Scientist: Which surface does this 63-residue minibinder cover on the Anaerovibrio methylated-DNA--[protein]-cysteine S-methyltransferase?

The target is MKTDRYLYVTPDGFANLILSVAGGVLTEVSFVKDEARDGLPKAIACHDVPEYARAVNEARESGKGEDAISLAVKWLDIYFAGGRPDFLPPYELRNVTPFRQQVMDLLLAIPYGQTVTYGELAKRLAEQNGRGKMSAQAVGQAVGWNPIGIMIPCHRVLGAGGRLTGYAGGIANKKALLRLENAGSFEAGLLQL

The starting binder is GSEKRFVTYFITLKEFEEIYNKFKNSPEVKFQKSDDITFIQYKDIDFIITDFAIFIRKPREDQ

A model of the two together, with the target as the first chain:
């Protein structure tokens, strides 16, 4: 199955995003590693590739695109404009373990503009699995494994006391995502970003 | 052979009812509720029902 990769240009304050599609479904949404030395994937570094650039542009213009890339671009356009998308592009998690799948499903349930702690996730997982205890470290590793960034909202998981303890896309991007979702509501002092 | 591959996406309440009604009476349906989240599983189909969205995960037909 061939993977097609696209570069989504984000607003100031965020790294750009890699969007990967295979077999008509989204397989990756991830922040570009912030190192020009490491380079972008070849498909992203080729800014003059007409079909690649045209496909992204068509998705942005349509808003009615029916494939995963068109829906992903539309989703991100709405999200970065401060909106709440009311759909989700079809996606696939490759090589997901049952535990990781369970964690991803719980992440999907965290509403826009809200957060949970790793401890709260661990408690929900223990309840779902019966009498098992859930390691906070194992939960954190599963949360960090998320290949569909932003749309599966692992950035909404915080450490105790609201700490930004980690994020696969980097703490700066996590902070920016949280600020975007809670713009105008931070004057209450509930979350200091 | 290839291993089963799954796709997840958002569905409407109407779509959920159309799919779920086909098997809702089966003894194989597994139901779990945790706080404000309802999980329903039937064979290889999963629903995740939240206050704001319904997600389905199902096998891809072209695998």
């Amino acid at each position: 199955m061939k993977t097609d990769r696209y570069l989504y240009v984000t607003p100031d304050g965020f790294a750009n995003l890699i969007l990967s599609v295979a077999g008509g479904v989204l397989t990756e949404v991830s922040f570009v590693k912030d190192e020009a030395r490491d380079g972008l994937p070849k498909a992203i570094a080729c800014h003059d590739v007409p079909e690649y650039a045209r496909a992204v542009n068509e998705a942005r213009e349509s808003g009615k695109g029916e494939d995963a890339i068109s829906l992903a671009v539309k989703w991100l356009d709405i999200y970065f404009a401060g909106g709440r998308p009311d759909f989700l592009p079809p996606y696939e998690l490759r090589n997901v373990t049952p535990f990781r799948q369970q964690v991803m499903d719980l992440l999907l349930a965290i509403p826009y503009g809200q957060t949970v702690t790793y401890g709260e996730l661990a408690k929900r997982l223990a309840e779902q699995n019966g009498r098992g205890k859930m390691s906070a470290q194992a939960v954190g590793q599963a949360v960090g494994w998320n290949p569909i960034g932003i749309m599966i909202p692992c950035h909404r998981v915080l450490g105790a006391g609201g700490r930004l303890t980690g994020y696969a896309g980097g703490i700066a991007n996590k902070k920016a995502l949280l600020r975007l979702e809670n713009a105008g509501s931070f004057e209450a002092g509930l979350l200091q970003l | 052979g290839s291993e089963k591959r799954f796709v997840t996406y958002f569905i409407t309440l109407k779509e959920f009812e159309e799919i779920y009604n086909k098997f809702k009476n089966s003894p194989e349906v597994k139901f779990q509720k945790s706080d404000d989240i309802t999980f329903i599983q039937y064979k290889d189909i999963d629903f995740i029902i939240t206050d704001f969205a319904i997600f389905i995960r199902k096998p891809r037909e072209d695998q």

Colleague: It covers the target's loop from Asp86 to Glu92 and helical surfaces around Asp105, Ala109, Arg124 and Gln128. All structures and binding changes here are computed, with no measurement to confirm them. Each mutant is compared with its parent, the best design so far.

Scientist: Binder Tyr9, in the first strand, rests on target Pro90. Is tyrosine 9 to valine a gain or a loss?

Colleague: A large predicted loss. No reliable binding arrangement emerges, perhaps because valine is too short to cover the proline ring.

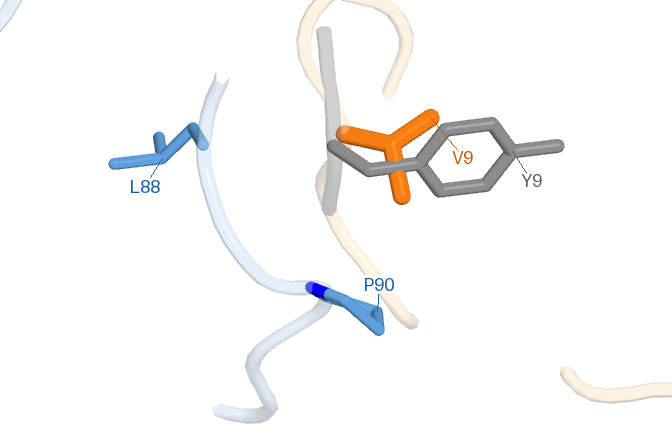
Tyrosine 9 to valine, with the old side chain gray, the new one orange, and target Leu88 and Pro90 blue. These views use one predicted model apiece and draw its polar contacts as dashes; some don't hold up in repeat predictions, and the text doesn't count them.

Scientist: Next door, binder Thr8 touches target Tyr91, and their backbones hydrogen-bond. Would threonine 8 to valine bind better or worse?

Colleague: Far worse, by prediction, with no dependable placement. Valine keeps the same backbone groups, so threonine's hydroxyl may matter, though the contacts don't show how.

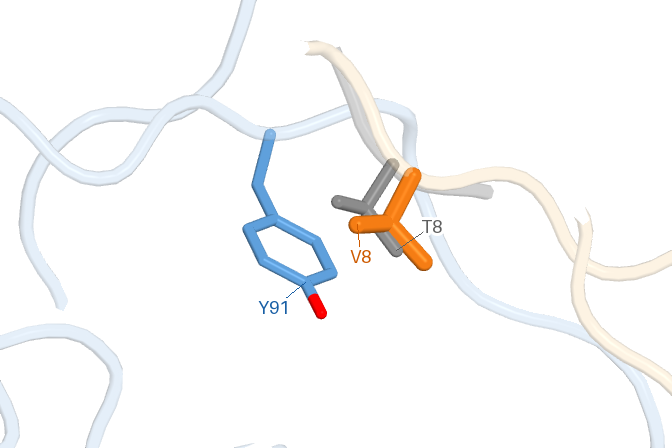
Threonine 8 to valine, beside target Tyr91.

Scientist: Back at the tyrosine on target Pro90, does tyrosine 9 to tryptophan weaken the interaction?

Colleague: Yes, the modelled interaction weakens sharply, and the docking is uncertain. With smaller and larger replacements both losing, tyrosine's particular shape probably matters.

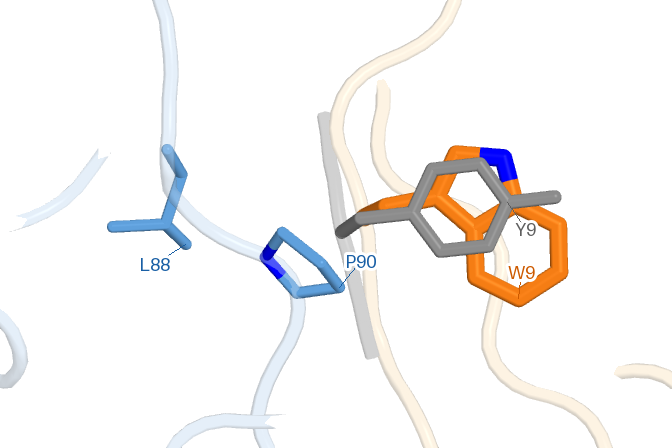
Tyrosine 9 to tryptophan, overlaid on the parent's pose, with target Leu88 and Pro90.

Scientist: Phe52, in a binder loop, lies against target Ala109, Ile110 and Pro111. Does phenylalanine 52 to asparagine make the binder less effective?

Colleague: Much less effective, as computed, with no convincing complex. A small polar amide is probably a poor substitute for a ring on this nonpolar patch.

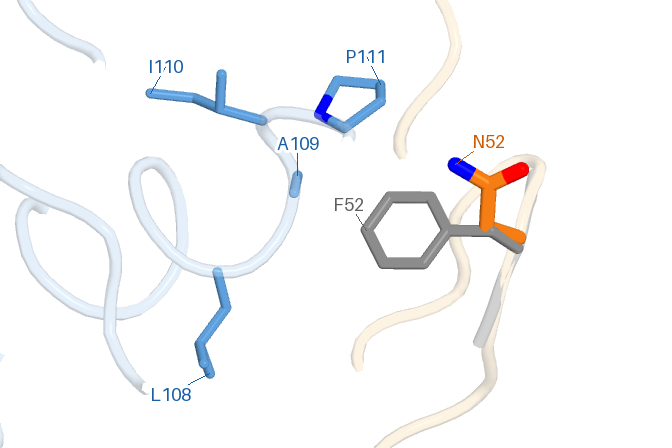
Phenylalanine 52 to asparagine, with target Leu108 through Pro111.

Scientist: Binder Ser34, in the second strand, only grazes target Arg124, Glu127 and Gln128. With serine 34 to valine, is the binder less sticky?

Colleague: No, it is predicted to be stickier, and this mutant becomes the parent. Valine nestles against those residues, probably burying the carbon stems of their polar side chains, although binder Val7 leaves target Val25.

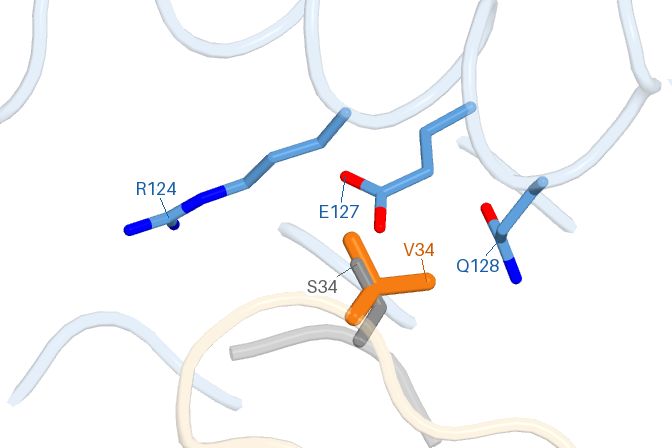
Serine 34 to valine, with target Arg124, Glu127 and Gln128.

Scientist: This parent's Thr8 still pairs with target Tyr91. Is threonine 8 to valine a gain or a loss here?

Colleague: Again a large predicted loss, without a trustworthy pose. Binder Val34 apparently cannot compensate.

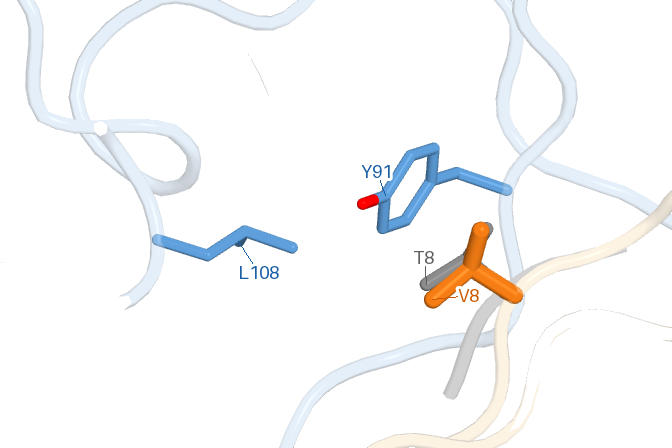
Threonine 8 to valine, with target Tyr91 and Leu108.

Scientist: Binder Phe6, in the first strand, brushes target Tyr91 and Glu92. Would phenylalanine 6 to histidine bind better or worse?

Colleague: Far worse, in the prediction. Histidine brushes the same residues, so the contacts don't explain it. Phenylalanine might support the binder's own fold.

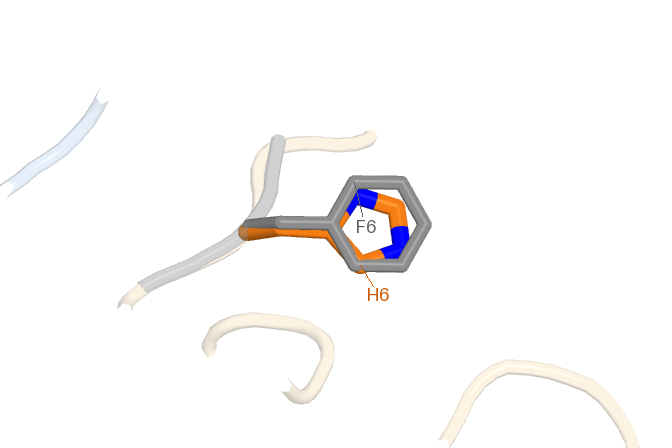
Phenylalanine 6 to histidine, with no target residue near enough to draw.

Scientist: Binder Gln32, in the second strand, leans on target Gln128 and hydrogen-bonds to its backbone. Does glutamine 32 to tyrosine weaken the interaction?

Colleague: Yes, predicted binding falls steeply, and the binder's placement is unclear. A rigid ring probably cannot reproduce the flexible amide's hydrogen bond.

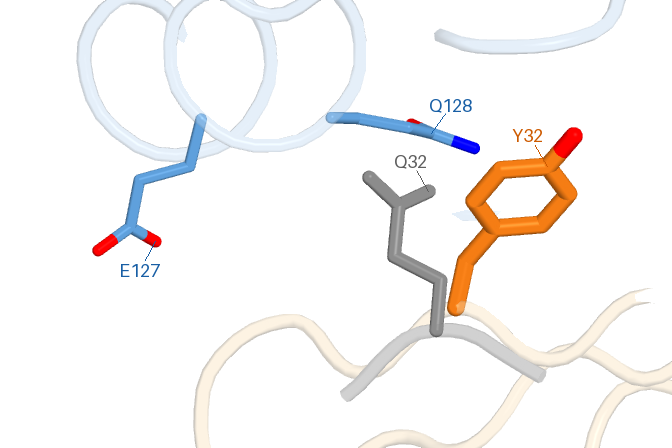
Glutamine 32 to tyrosine, with target Glu127 and Gln128.

Scientist: Binder Asp46, in the fourth strand, has no lasting target contact. Does aspartate 46 to lysine make the binder less effective?

Colleague: No, more effective by prediction, so the mutation is kept. Lysine forms a salt bridge with target Asp105, and placing a positive charge near that acid likely helps. Elsewhere, binder Arg5 meets target Met1, and binder Gln32 adds a hydrogen bond to target Gln128.

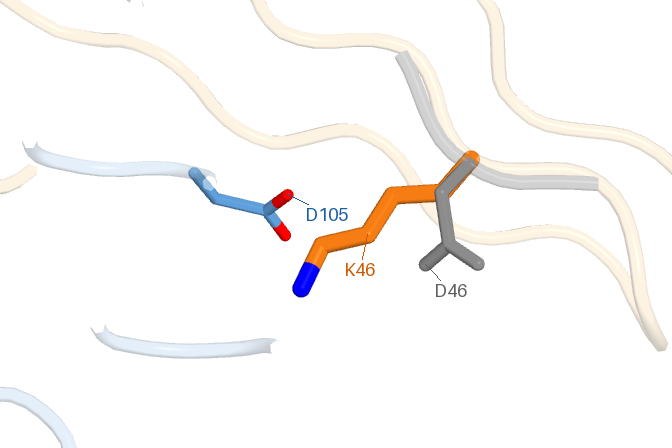
Aspartate 46 to lysine, with target Asp105.

Scientist: Binder Lys58, in the fifth strand, also lacks a steady target partner. With lysine 58 to proline, is the binder less sticky?

Colleague: Yes, far less sticky as modelled, with no credible docking. Proline restricts the backbone and lacks an amide hydrogen, so it may distort the strand.

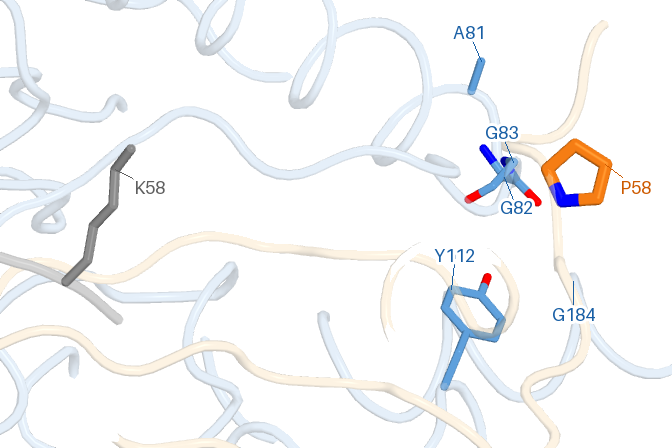
Lysine 58 to proline, overlaid on the parent's pose, with target Ala81, Gly82, Gly83, Tyr112 and Gly184.

Scientist: Binder Phe39, in the third strand, presses on target Leu106 and Gln128. Is phenylalanine 39 to asparagine a gain or a loss?

Colleague: A large computed loss. Asparagine only skims Gln128, and binder Gln32 loses its added hydrogen bond, though binder Val34 picks up contact with target Glu127. The ring's hydrophobic cover of Leu106 seems important.

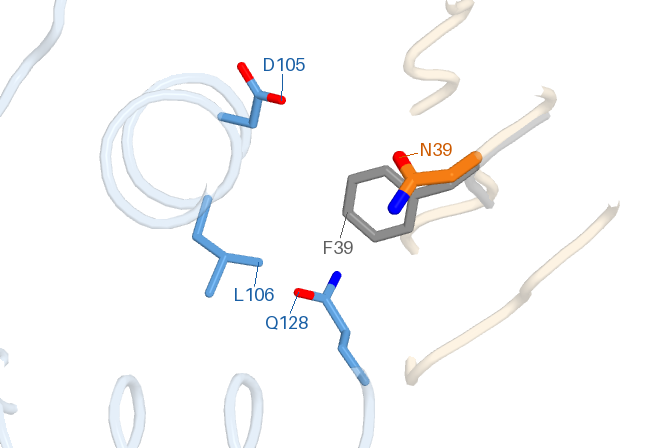
Phenylalanine 39 to asparagine, with target Asp105, Leu106 and Gln128.

Scientist: Returning to the binder ring on target Ala109, Ile110 and Pro111, would phenylalanine 52 to tyrosine bind better or worse?

Colleague: Neither; predicted binding is about the same, so the parent stays. Tyrosine keeps Ala109 and Pro111 and trades Ile110 for a hydrogen bond to target Leu108's backbone. The aromatic ring appears to be what counts.

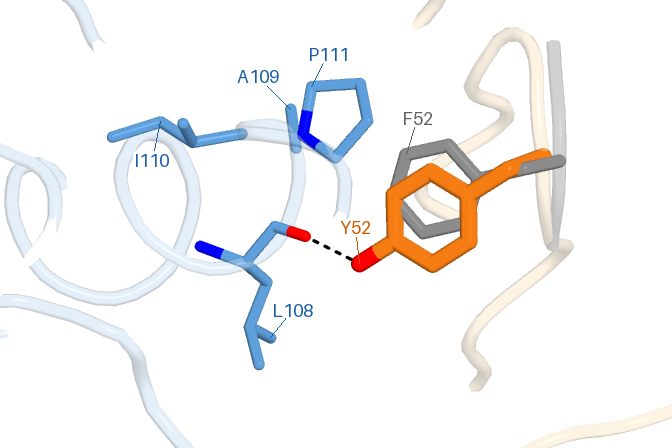
Phenylalanine 52 to tyrosine, with target Leu108 through Pro111.

Scientist: Binder Phe10, in the first strand, covers target Asp86, Phe87 and Leu88. Does phenylalanine 10 to glutamine weaken the interaction?

Colleague: No, the modelled interaction tightens, making this the parent. Glutamine still touches Phe87 and Leu88 and hydrogen-bonds to Asp86's backbone, while binder Arg5 leaves target Met1. A slimmer, flexible side chain may fit this loop better.

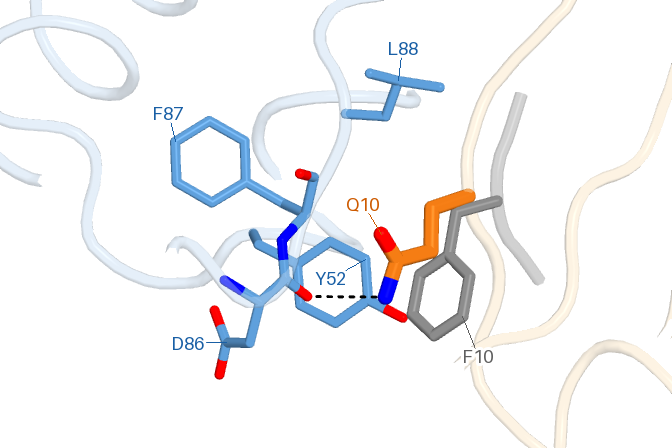
Phenylalanine 10 to glutamine, with target Tyr52, Asp86, Phe87 and Leu88.

Scientist: Asp62, in the binder's tail, makes no persistent target contact. Does aspartate 62 to methionine make the binder less effective?

Colleague: No, about equally effective as computed, and the parent stands. Methionine finds no steady partner either.

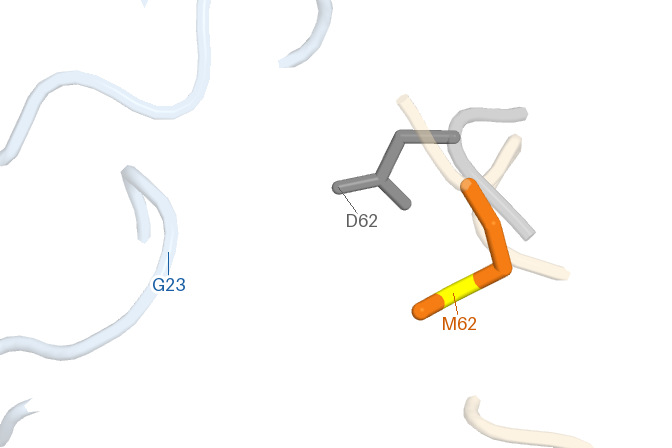
Aspartate 62 to methionine, with target Gly23.

Scientist: At that same unengaged position, does aspartate 62 to glutamate make the binder less sticky?

Colleague: No, predicted stickiness is similar, so aspartate stays. Glutamate is also unengaged, suggesting this position contributes little to the interface.

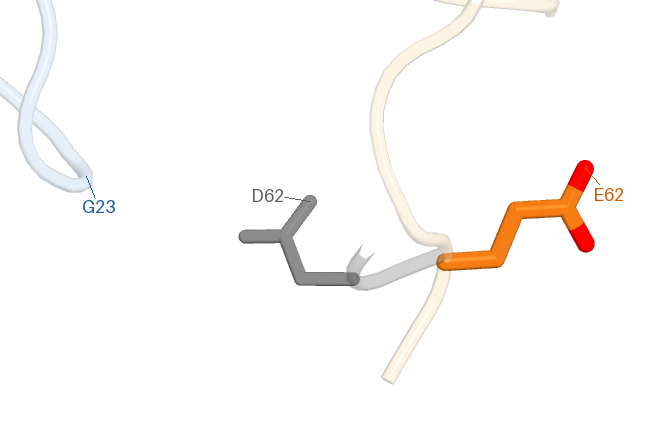
Aspartate 62 to glutamate, with target Gly23.

Scientist: Binder Gln10 hydrogen-bonds to target Asp86 and touches Phe87 and Leu88. Is glutamine 10 to methionine a gain or a loss?

Colleague: A wash, by prediction, so glutamine remains. Methionine lies against the same residues without the hydrogen bond, suggesting that a flexible, unbranched shape matters more than that bond.

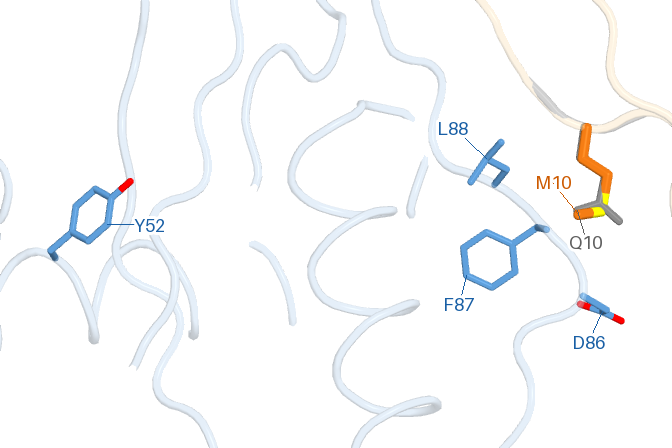
Glutamine 10 to methionine, with target Tyr52, Asp86, Phe87 and Leu88.

Scientist: Binder Gln32 now hydrogen-bonds to both the backbone and side chain of target Gln128. Would glutamine 32 to isoleucine bind better or worse?

Colleague: Far worse, as modelled. Isoleucine makes no stable target contact, probably because it lacks glutamine's reach and amide. Binder Gln10 also loses target Leu88, and binder Phe52 loses target Ala109 and Ile110, although binder Arg57 gains a hydrogen bond to target Gln101.

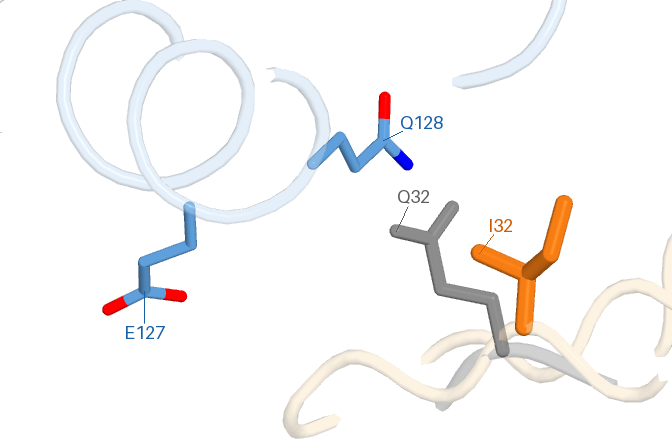
Glutamine 32 to isoleucine, with target Glu127 and Gln128.

Scientist: Which design ranks best overall?

Colleague: The one combining serine 34 to valine, aspartate 46 to lysine and phenylalanine 10 to glutamine. It is predicted to bind far better than the start, with a confidently modelled interface.

Its sequence is GSEKRFVTYQITLKEFEEIYNKFKNSPEVKFQKVDDITFIQYKDIKFIITDFAIFIRKPREDQ

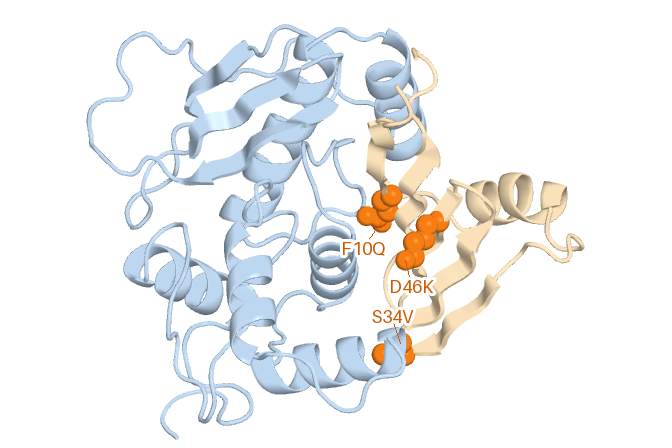
The final complex, with the target pale blue, the binder pale orange, and side chains differing from the start as orange spheres.

Scientist: What does this target want from a binder?

Colleague: Along the target's loop, the predictions favor a binder strand with threonine at 8 pairing with target Tyr91, tyrosine at 9 on target Pro90, and flexible glutamine or methionine at 10.

Around the target's helices, they favor aromatic rings at binder positions 39 and 52, a small hydrophobic side chain at 34, and glutamine at 32 to hydrogen-bond with target Gln128. They also favor a positive charge at binder position 46, joining binder Arg57 at target Asp105. Binder Arg5 and Arg60 pair with target Glu92, and binder Asp35 with target Arg124, though no mutant tests those salt bridges.

The predictions argue against replacing the binder's rings at 39 and 52 with small polar groups, resizing its Tyr9, or giving up its Thr8 hydroxyl or Gln32 amide. Even binder positions with little target contact deserve care: the tail tolerates changes at 62, but in the strands, histidine at 6 and proline at 58 both carry large predicted costs.